# Substitutions in a minibinder against a Penicillium DUF985 protein

The binder covers a broad, largely hydrophobic surface of a DUF985 domain-containing protein from Penicillium. This surface takes in the target's N-terminal segment, the face and edge of a β-sheet, and a helix near the C-terminus. The 64-residue binder lays a helix across it and pairs strands with the target's backbone. All structures here are computed, as is every verdict on whether binding strengthens, weakens or holds; nothing is measured.

Target sequence: MEISLEEINTRYQVPVTTAAGQVPENANTQNTIDQLKMNPHIEGGYFVETDRDKRLMVNDAGEERSRSTSIFYFITPKTPIGAFHRNASRTVHTLHHGRGIYVILVPLGPGGSFDDFRIETFVVGHDISNGERLQWIVEGGCYKASFLIPEKEEKLESSPGLLISETVVPGFDYKDHDFLAAENFKSWT

Starting binder: GDEIKTVRIKIKDPRDIAFALIGAVAKLREAEAAGKKAKEAYLRIRYDPKTGDINLTFIFIFEQ

Co-folded model of the target and the binder:
């Protein structure tokens, strides 16, 4: 079966991605951004680094990194998507409020075809009796994306946003980060 | 035996992978609401240099 992007966008009301900071947020989400002193993120949404361990370690590539770093990360009805990105380090995620979907693309190991992935996906939220997760791990080398979803029986626009913490071990550095982008496809040729 | 559902989406811009995945996940959730149990899910990405198309193949495996 073949499905067009137009059909998906119409049926599921997928929002057009808006760069964080380019449109006014609603009062509730703007208050969160202001109170936590967040800045727009290139992945989408907003973030602030809350901790960077001053003690260093050497990562698997032989490069110095902080032992760990922590951030708040926040997506909103106006910026509801954290774009697919990869980190070399392991990330521990903790939910503070809101509801979302995480999607993890796990590269197939030895013997798999290049650029094939296993998909892991789950709801993050507070309804633990229905399997929603309060904490989740993304191992280094996997691509991840996040999507704001509405609270039960509500519209996306009424969501207070998805607010989480991320702790990265070894600590975050942009040298370890890449987006799922066109240069990732050059290895297919 | 297991039921396999394949969803194919053709895009030009890799930034649209996130939108394609939202649609594919929505299909998975519809199947789960209908009583199917998702077992495995896969994404295959292939680039066609002649057309510039990025072909996304989502493969869902359900227990029935």
């Amino acid at each position: 079966m073949e499905i067009s992007l137009e059909e998906i966008n119409t049926r599921y009301q997928v929002p057009v991605t808006t760069a964080a900071g380019q449109v006014p947020e609603n009062a509730n989400t703007q208050n969160t951004i202001d109170q936590l002193k967040m800045n727009p993120h290139i992945e989408g949404g907003y973030f602030v680094e809350t901790d960077r361990d001053k003690r260093l370690m050497v990562n698997d590539a032989g490069e110095e990194r902080s032992r760990s770093t922590s951030i708040f990360y926040f997506i909103t009805p106006k910026t509801p998507i954290g774009a697919f990105h990869r980190n070399a380090s392991r990330t521990v995620h903790t939910l503070h409020h809101g509801r979302g979907i995480y999607v993890i693309l796990v590269p197939l190991g030895p013997g798999g075809s290049f650029d094939d992935f296993r998909i892991e996906t789950f709801v993050v939220g507070h309804d633990i009796s229905n399997g929603e997760r309060l904490q989740w791990i993304v191992e280094g080398g996997c691509y991840k994306a996040s999507f704001l979803i509405p609270e039960k029986e509500e519209k996306l626009e009424s969501s207070p946003g998805l607010l989480i913490s991320e702790t990265v071990v070894p600590g975050f550095d942009y040298k370890d980060h890449d987006f799922l982008a066109a240069e990732n496809f050059k290895s297919w040729t | 035996g297991d039921e396999i559902k394949t969803v194919r989406i053709k895009i030009k811009d890799p930034r649209d992978i996130a939108f394609a995945l939202i649609g594919a996940v929505a299909k998975l959730r519809e199947a789960e609401a209908a009583g199917k149990k998702a077992k495995e899910a896969y994404l295959r990405i292939r680039y066609d240099p002649k057309t510039g198309d990025i072909n996304l193949t989502f493969i869902f495996i359900f227990e029935q």

Each design is compared with the parent, the best-ranked binder up to that point.

## 1. I17R/R46F

I17R/R46F is predicted to destabilize the complex, so the starting binder remains the parent. In the binder's helix, I17 rests against target F84 and L180. Arginine hydrogen-bonds to the L180 backbone but leaves F84, and its charge probably suits this nonpolar patch poorly. On the binder's second strand, R46F removes a salt bridge to target D116, so either substitution could be responsible.

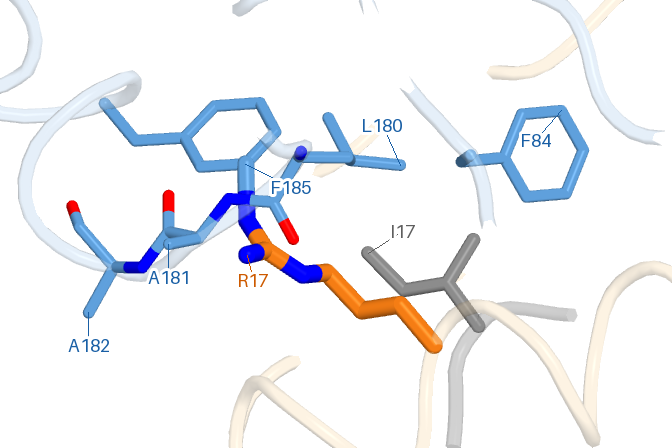
I17R, with the old side chain in gray, the new one in orange, and target F84, L180, A181, A182 and F185 in blue. The close-ups each come from a single predicted structure, whose polar contacts are dashed; a bond that most other predictions lack is treated as absent in the text.

## 2. L28F/R29E

With L28F/R29E, predicted stability is essentially unchanged, and the parent stays. Binder helix residues L28 and R29 only graze the target's sheet around T121, and neither replacement makes a lasting contact. There seems to be little to lose here in this parent.

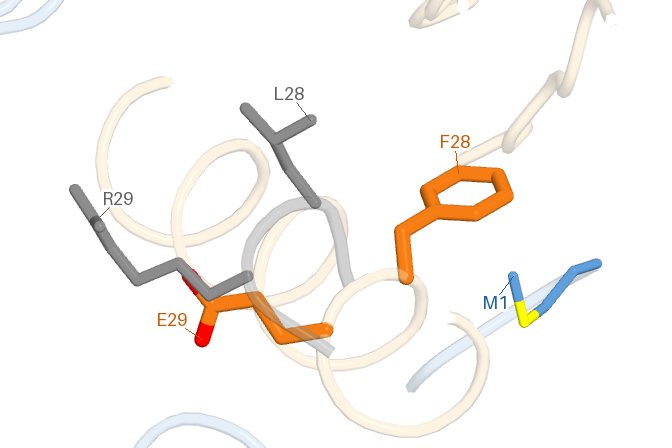
L28F and R29E with target M1, the old binder superimposed on the new pose.

## 3. F19D/A20M/I54F

F19D/A20M/I54F is expected to destabilize the complex and is dropped. Binder F19 reaches from the helix to target loop residues V14, P15, T17 and I81, all of which aspartate gives up. Neighboring M20 finds no stable partner. On the binder's third strand, residue 54 trades target F185 for I81 and F147 as the binder changes position. Losing the ring at 19 is a plausible cause, though it is not tested alone.

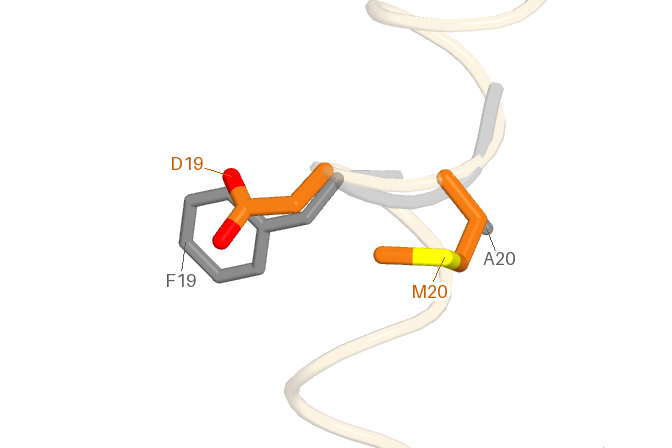
F19D and A20M, with the old binder overlaid on the new pose and no target residue near enough to draw.

## 4. I9V/R46S

I9V/R46S is predicted to leave the complex about as stable as before, and is not adopted. On the binder's first strand, the shorter valine still reaches target I8. Serine loses the salt bridge to target D116, suggesting that this ion pair is dispensable here and that I17R is the likelier culprit in design 1.

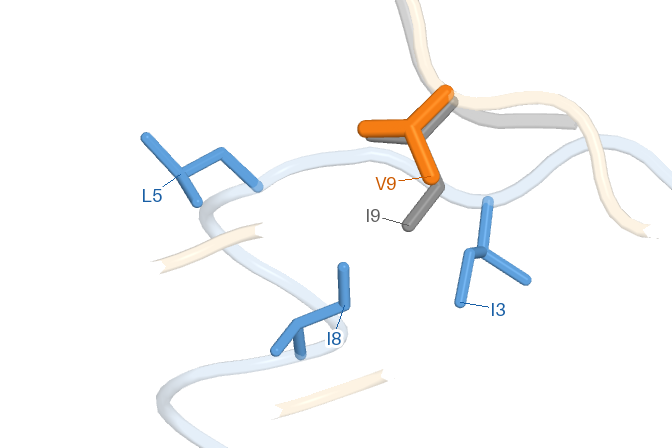
I9V beside target I3, L5 and I8.

## 5. V7I/K27F

V7I/K27F is predicted to stabilize the complex and becomes the parent. On the binder's first strand, isoleucine turns a glancing contact with target M1 into close packing. In the binder's helix, K27 sits near the similarly charged target R11, whereas phenylalanine lies against target Y12. Added nonpolar contact and relief of repulsion may both contribute.

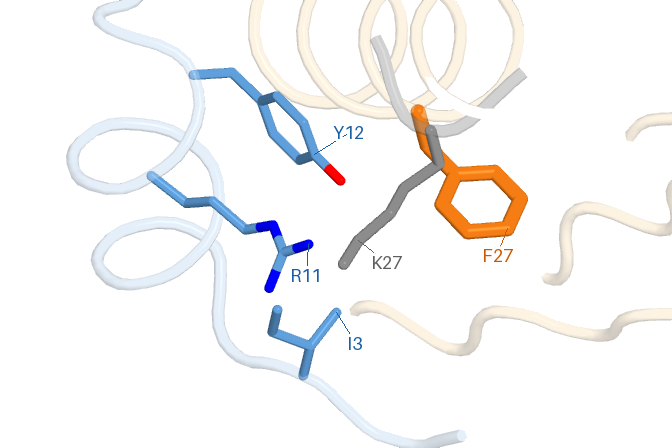
K27F with target I3, R11 and Y12.

## 6. I7V/L43Q

The prediction for I7V/L43Q is a greatly destabilized complex, and the parent stands. On the binder's second strand, L43 nestles against target L105 and I119 while its backbone hydrogen-bonds to target F117. The variant cannot be placed reliably, so its contacts are unknown. A polar amide in this hydrophobic site probably costs more than shortening binder residue 7, since the starting binder docks with valine there.

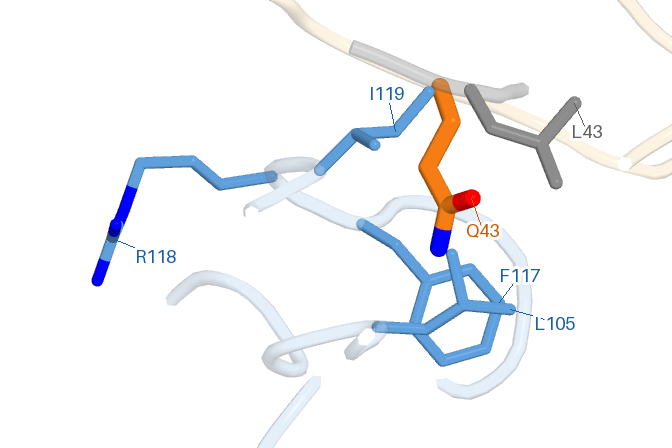
L43Q among target L105, F117, R118 and I119, with the variant placed on the parent's pose.

## 7. I9V/F27K

Combining I9V/F27K destabilizes the modelled complex, so neither is kept. Lysine gives up target Y12 and again brings positive charge near target R11. In this parent, binder I9 touches target I3, L5 and I8, while valine reaches only I8. A substitution tolerated in design 4 may therefore carry a cost here.

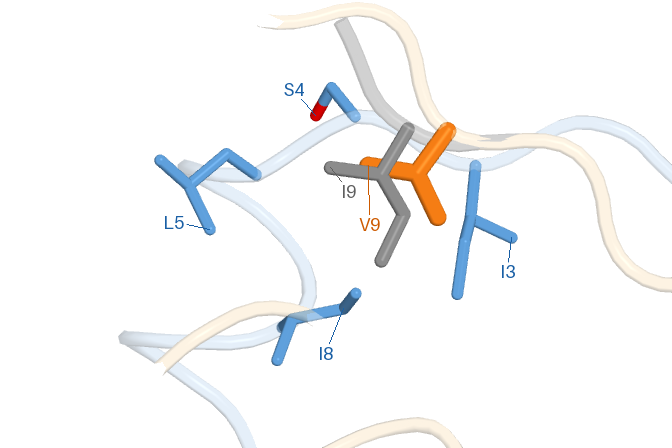
I9V against target I3, S4, L5 and I8.

## 8. A41D/Y42W

A41D/Y42W is predicted to destabilize the complex severely and is discarded. Both positions lie on the binder's second strand. Residue 41 keeps its backbone hydrogen bonding and packing with target I119, while tryptophan retains tyrosine's contacts with target L108 and R118 and adds F117. The contacts alone do not explain the loss. One possibility is the cost of stripping water from aspartate beside the target's nonpolar I119.

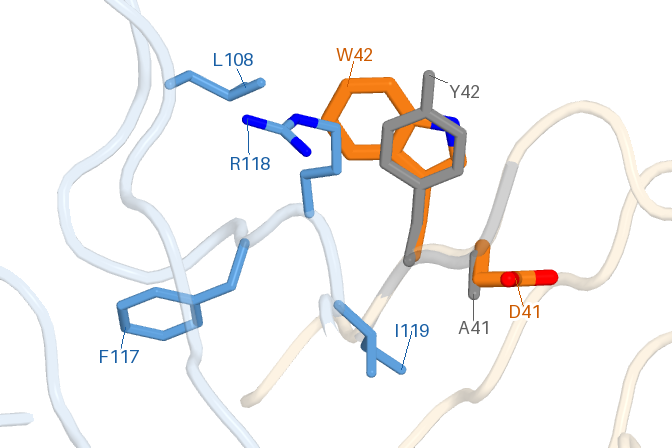
A41D and Y42W alongside target L108, F117, R118 and I119.

## 9. R8W/I9V/F58S

R8W/I9V/F58S is computed to destabilize the complex, leaving the parent in place. On the binder's first strand, tryptophan preserves arginine's backbone pairing with target M1 and I3, but V9 loses target I3 and L5. On the third strand, serine scarcely reaches target I119, which phenylalanine covers. Thinner hydrophobic packing is a reasonable explanation.

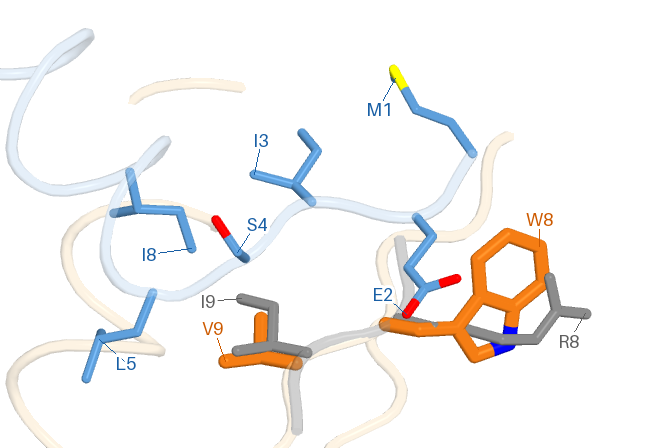
R8W and I9V next to target M1 through L5 and I8.

## 10. R15K/R29E

R15K/R29E is predicted to destabilize the complex and is set aside. Binder helix position 15 has no persistent target partner with either side chain. Binder R29 now leans on target I101, a contact that glutamate largely loses. Removing a positive charge near target R99 might seem helpful, but the lost packing may outweigh it. This would also fit design 2, where R29 has little packing to lose.

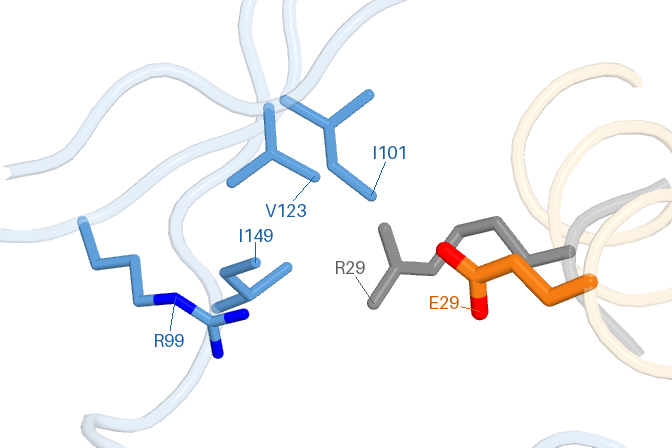
R29E near target R99, I101, V123 and I149.

## 11. L21A/Y47R

Together, L21A/Y47R stabilize the modelled complex, and both pass into the new parent. In the binder's helix, alanine keeps leucine's contact with target F84 but loses L105, while nearby binder I17 regains F84. On the second strand, R47 exchanges tyrosine's packing against target F185 and T189 for backbone hydrogen bonds with target K186 and W188. The smaller residue 21 may let the helix settle better, although the two effects cannot be separated.

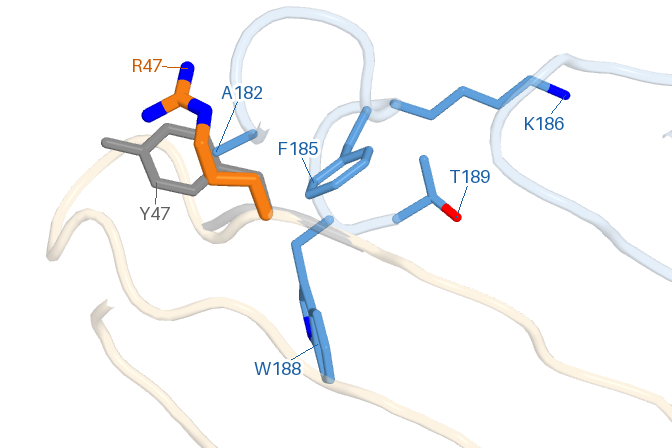
Y47R with target A182, F185, K186, W188 and T189.

## 12. I11K/L28F/R44K

For I11K/L28F/R44K, the prediction is strong destabilization, and none is retained. On the binder's first strand, K11 still meets target L5 but brings charge to a nonpolar site, and binder I9 loses target L5 and I8. On the second strand, K44 fails to keep arginine's salt bridge with target D116. The closer contact of binder F28 with target T121 apparently cannot compensate.

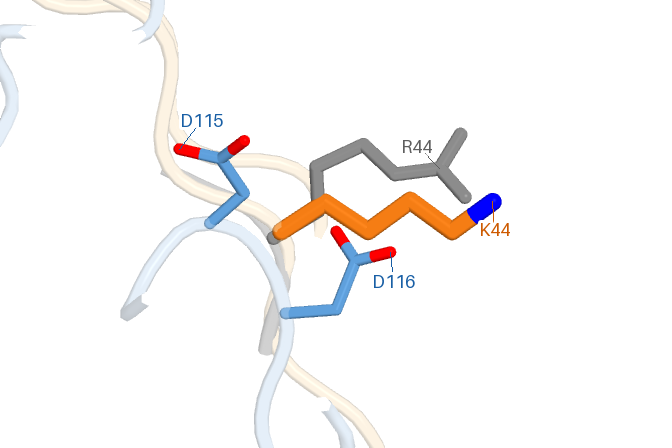
R44K beside target D115 and D116.

## 13. I17S/A21L

I17S/A21L is expected to destabilize the complex greatly, so the parent is unchanged. Binder I17 contacts target F84, L180 and F185, whereas the small, polar serine merely brushes L180. Leucine at binder position 21 recovers target L105 but undoes part of design 11. The vacated hydrophobic patch is probably a major cost.

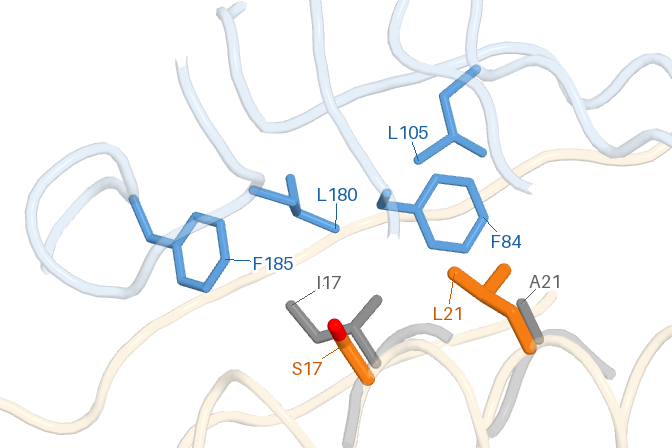
I17S and A21L among target F84, L105, L180 and F185.

## 14. I17F/A20I

I17F/A20I sharply destabilizes the predicted complex and is not carried forward. Phenylalanine contacts target L180, A181, A182 and F185 but leaves F84. Binder residue 20, which as alanine only skims target L5, now meets F84 instead. Both replacements are hydrophobic, so their extra bulk may be disturbing how the helix sits.

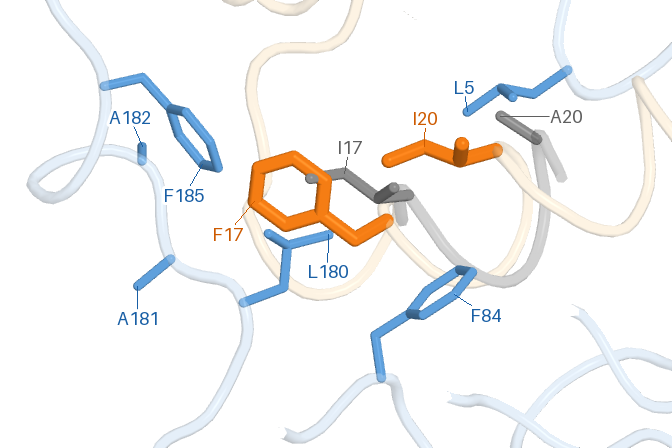
I17F and A20I with target L5, F84, L180, A181, A182 and F185.

## 15. I7V/D16G

I7V/D16G is predicted to destabilize the complex, and the parent holds. Both side chains shrink: binder residue 7 nearly loses target M1, and residue 16 nearly loses target L5. Glycine may also weaken the binder's helix by making its backbone more flexible.

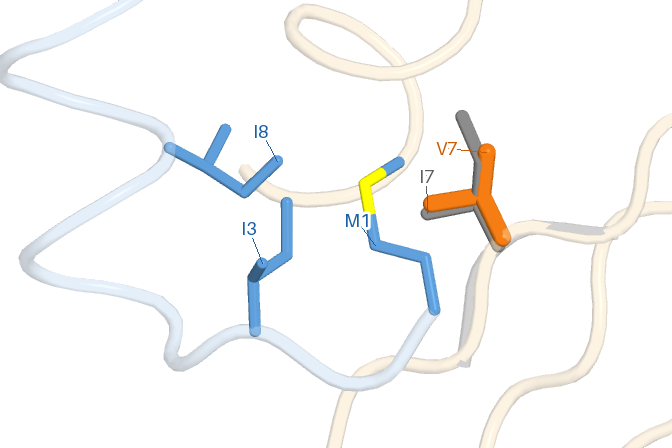
I7V near target M1, I3 and I8.

## 16. A18T/A26N/R47Y

A18T/A26N/R47Y is expected to stabilize the complex and takes over as the parent. In the binder's helix, A18 and A26 simply touch target F84 and Y12, respectively. Threonine hydrogen-bonds to the F84 backbone and contacts target A83. Asparagine hydrogen-bonds to the Y12 backbone and lies against target Y12 and F147. Binder Y47 gives up arginine's backbone bonds and returns to target F185 and T189. Small polar groups that find backbone partners plausibly help, though no substitution is isolated.

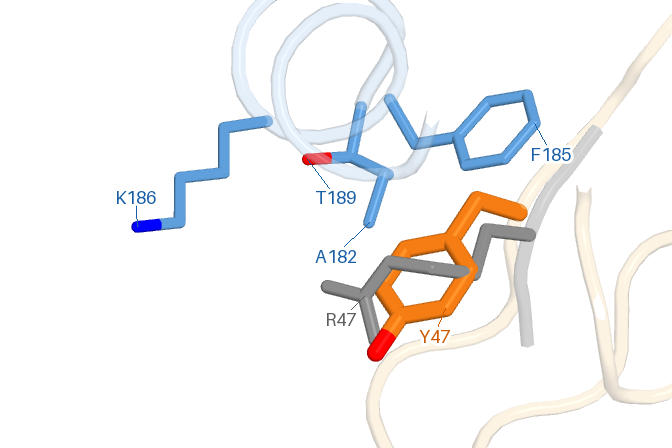
R47Y beside target A182, F185, K186 and T189.

## 17. F27N/I45L

Predicted stability stays about level with F27N/I45L, so the parent is kept. Asparagine maintains phenylalanine's contact with target Y12 and adds a hydrogen bond, suggesting that binder position 27 need not be aromatic. On the second strand, leucine loses target W188 but preserves packing with target F117 and F185 and backbone pairing with D115.

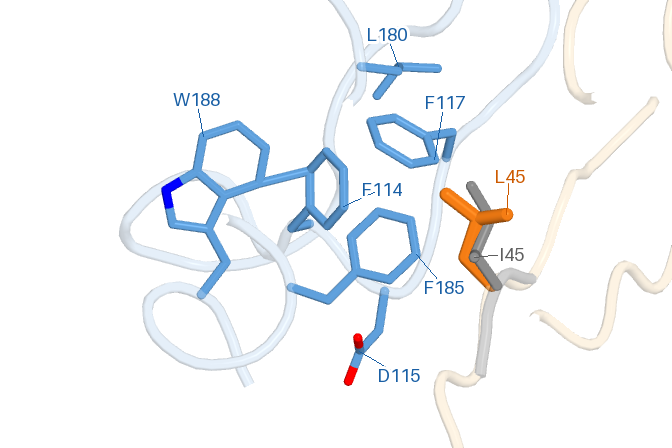
I45L among target F114, D115, F117, L180, F185 and W188.

## What the predictions favor

Design 16 is the best overall. It differs from the start by V7I/A18T/L21A/A26N/K27F and is predicted to form a far more stable complex, with a confidently modelled interface.

Final binder: GDEIKTIRIKIKDPRDITFAAIGAVNFLREAEAAGKKAKEAYLRIRYDPKTGDINLTFIFIFEQ

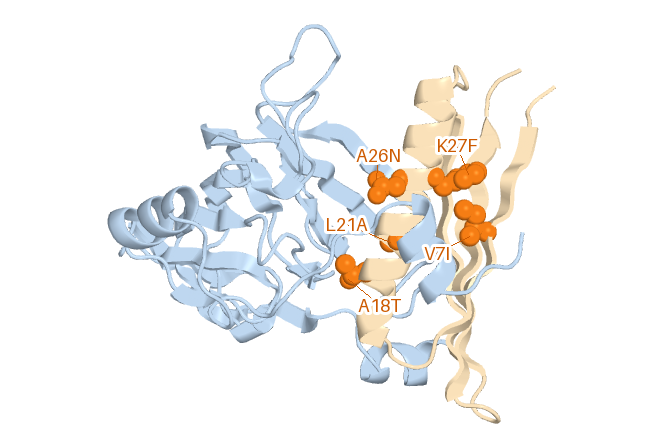
The final complex, with the target in pale blue, the binder in pale orange, and side chains that differ from the start as orange spheres.

The predictions favor backbone pairing supported by hydrophobic side chains. The binder's first strand pairs with target M1 and I3, while binder I7, I9 and I11 cover the nonpolar N-terminal segment. Its second strand pairs with target D115, F117 and I119, with alanine at binder position 41, leucine at 43, and isoleucine or leucine at 45. Binder F58 adds cover for target I119. Binder R44 and R46 form salt bridges with target D116, although R46 appears replaceable in the starting binder.

Along the binder's helix, the favored pattern is isoleucine at 17 against target F84, L180 and F185, an aromatic ring at 19, and small residues at 20 and 21. Short polar side chains at 18 and 26 can bond to the target's backbone, and phenylalanine or asparagine at 27 suits target Y12.

The predictions argue against charge at binder positions 11, 17, 19 and 41, a polar residue at 43, lysine near target R11, added bulk at 17 and 20, and trimming side chains that cover hydrophobic target residues, as at 16, 17 and 58. Because every design combines substitutions, each of these preferences remains an inference.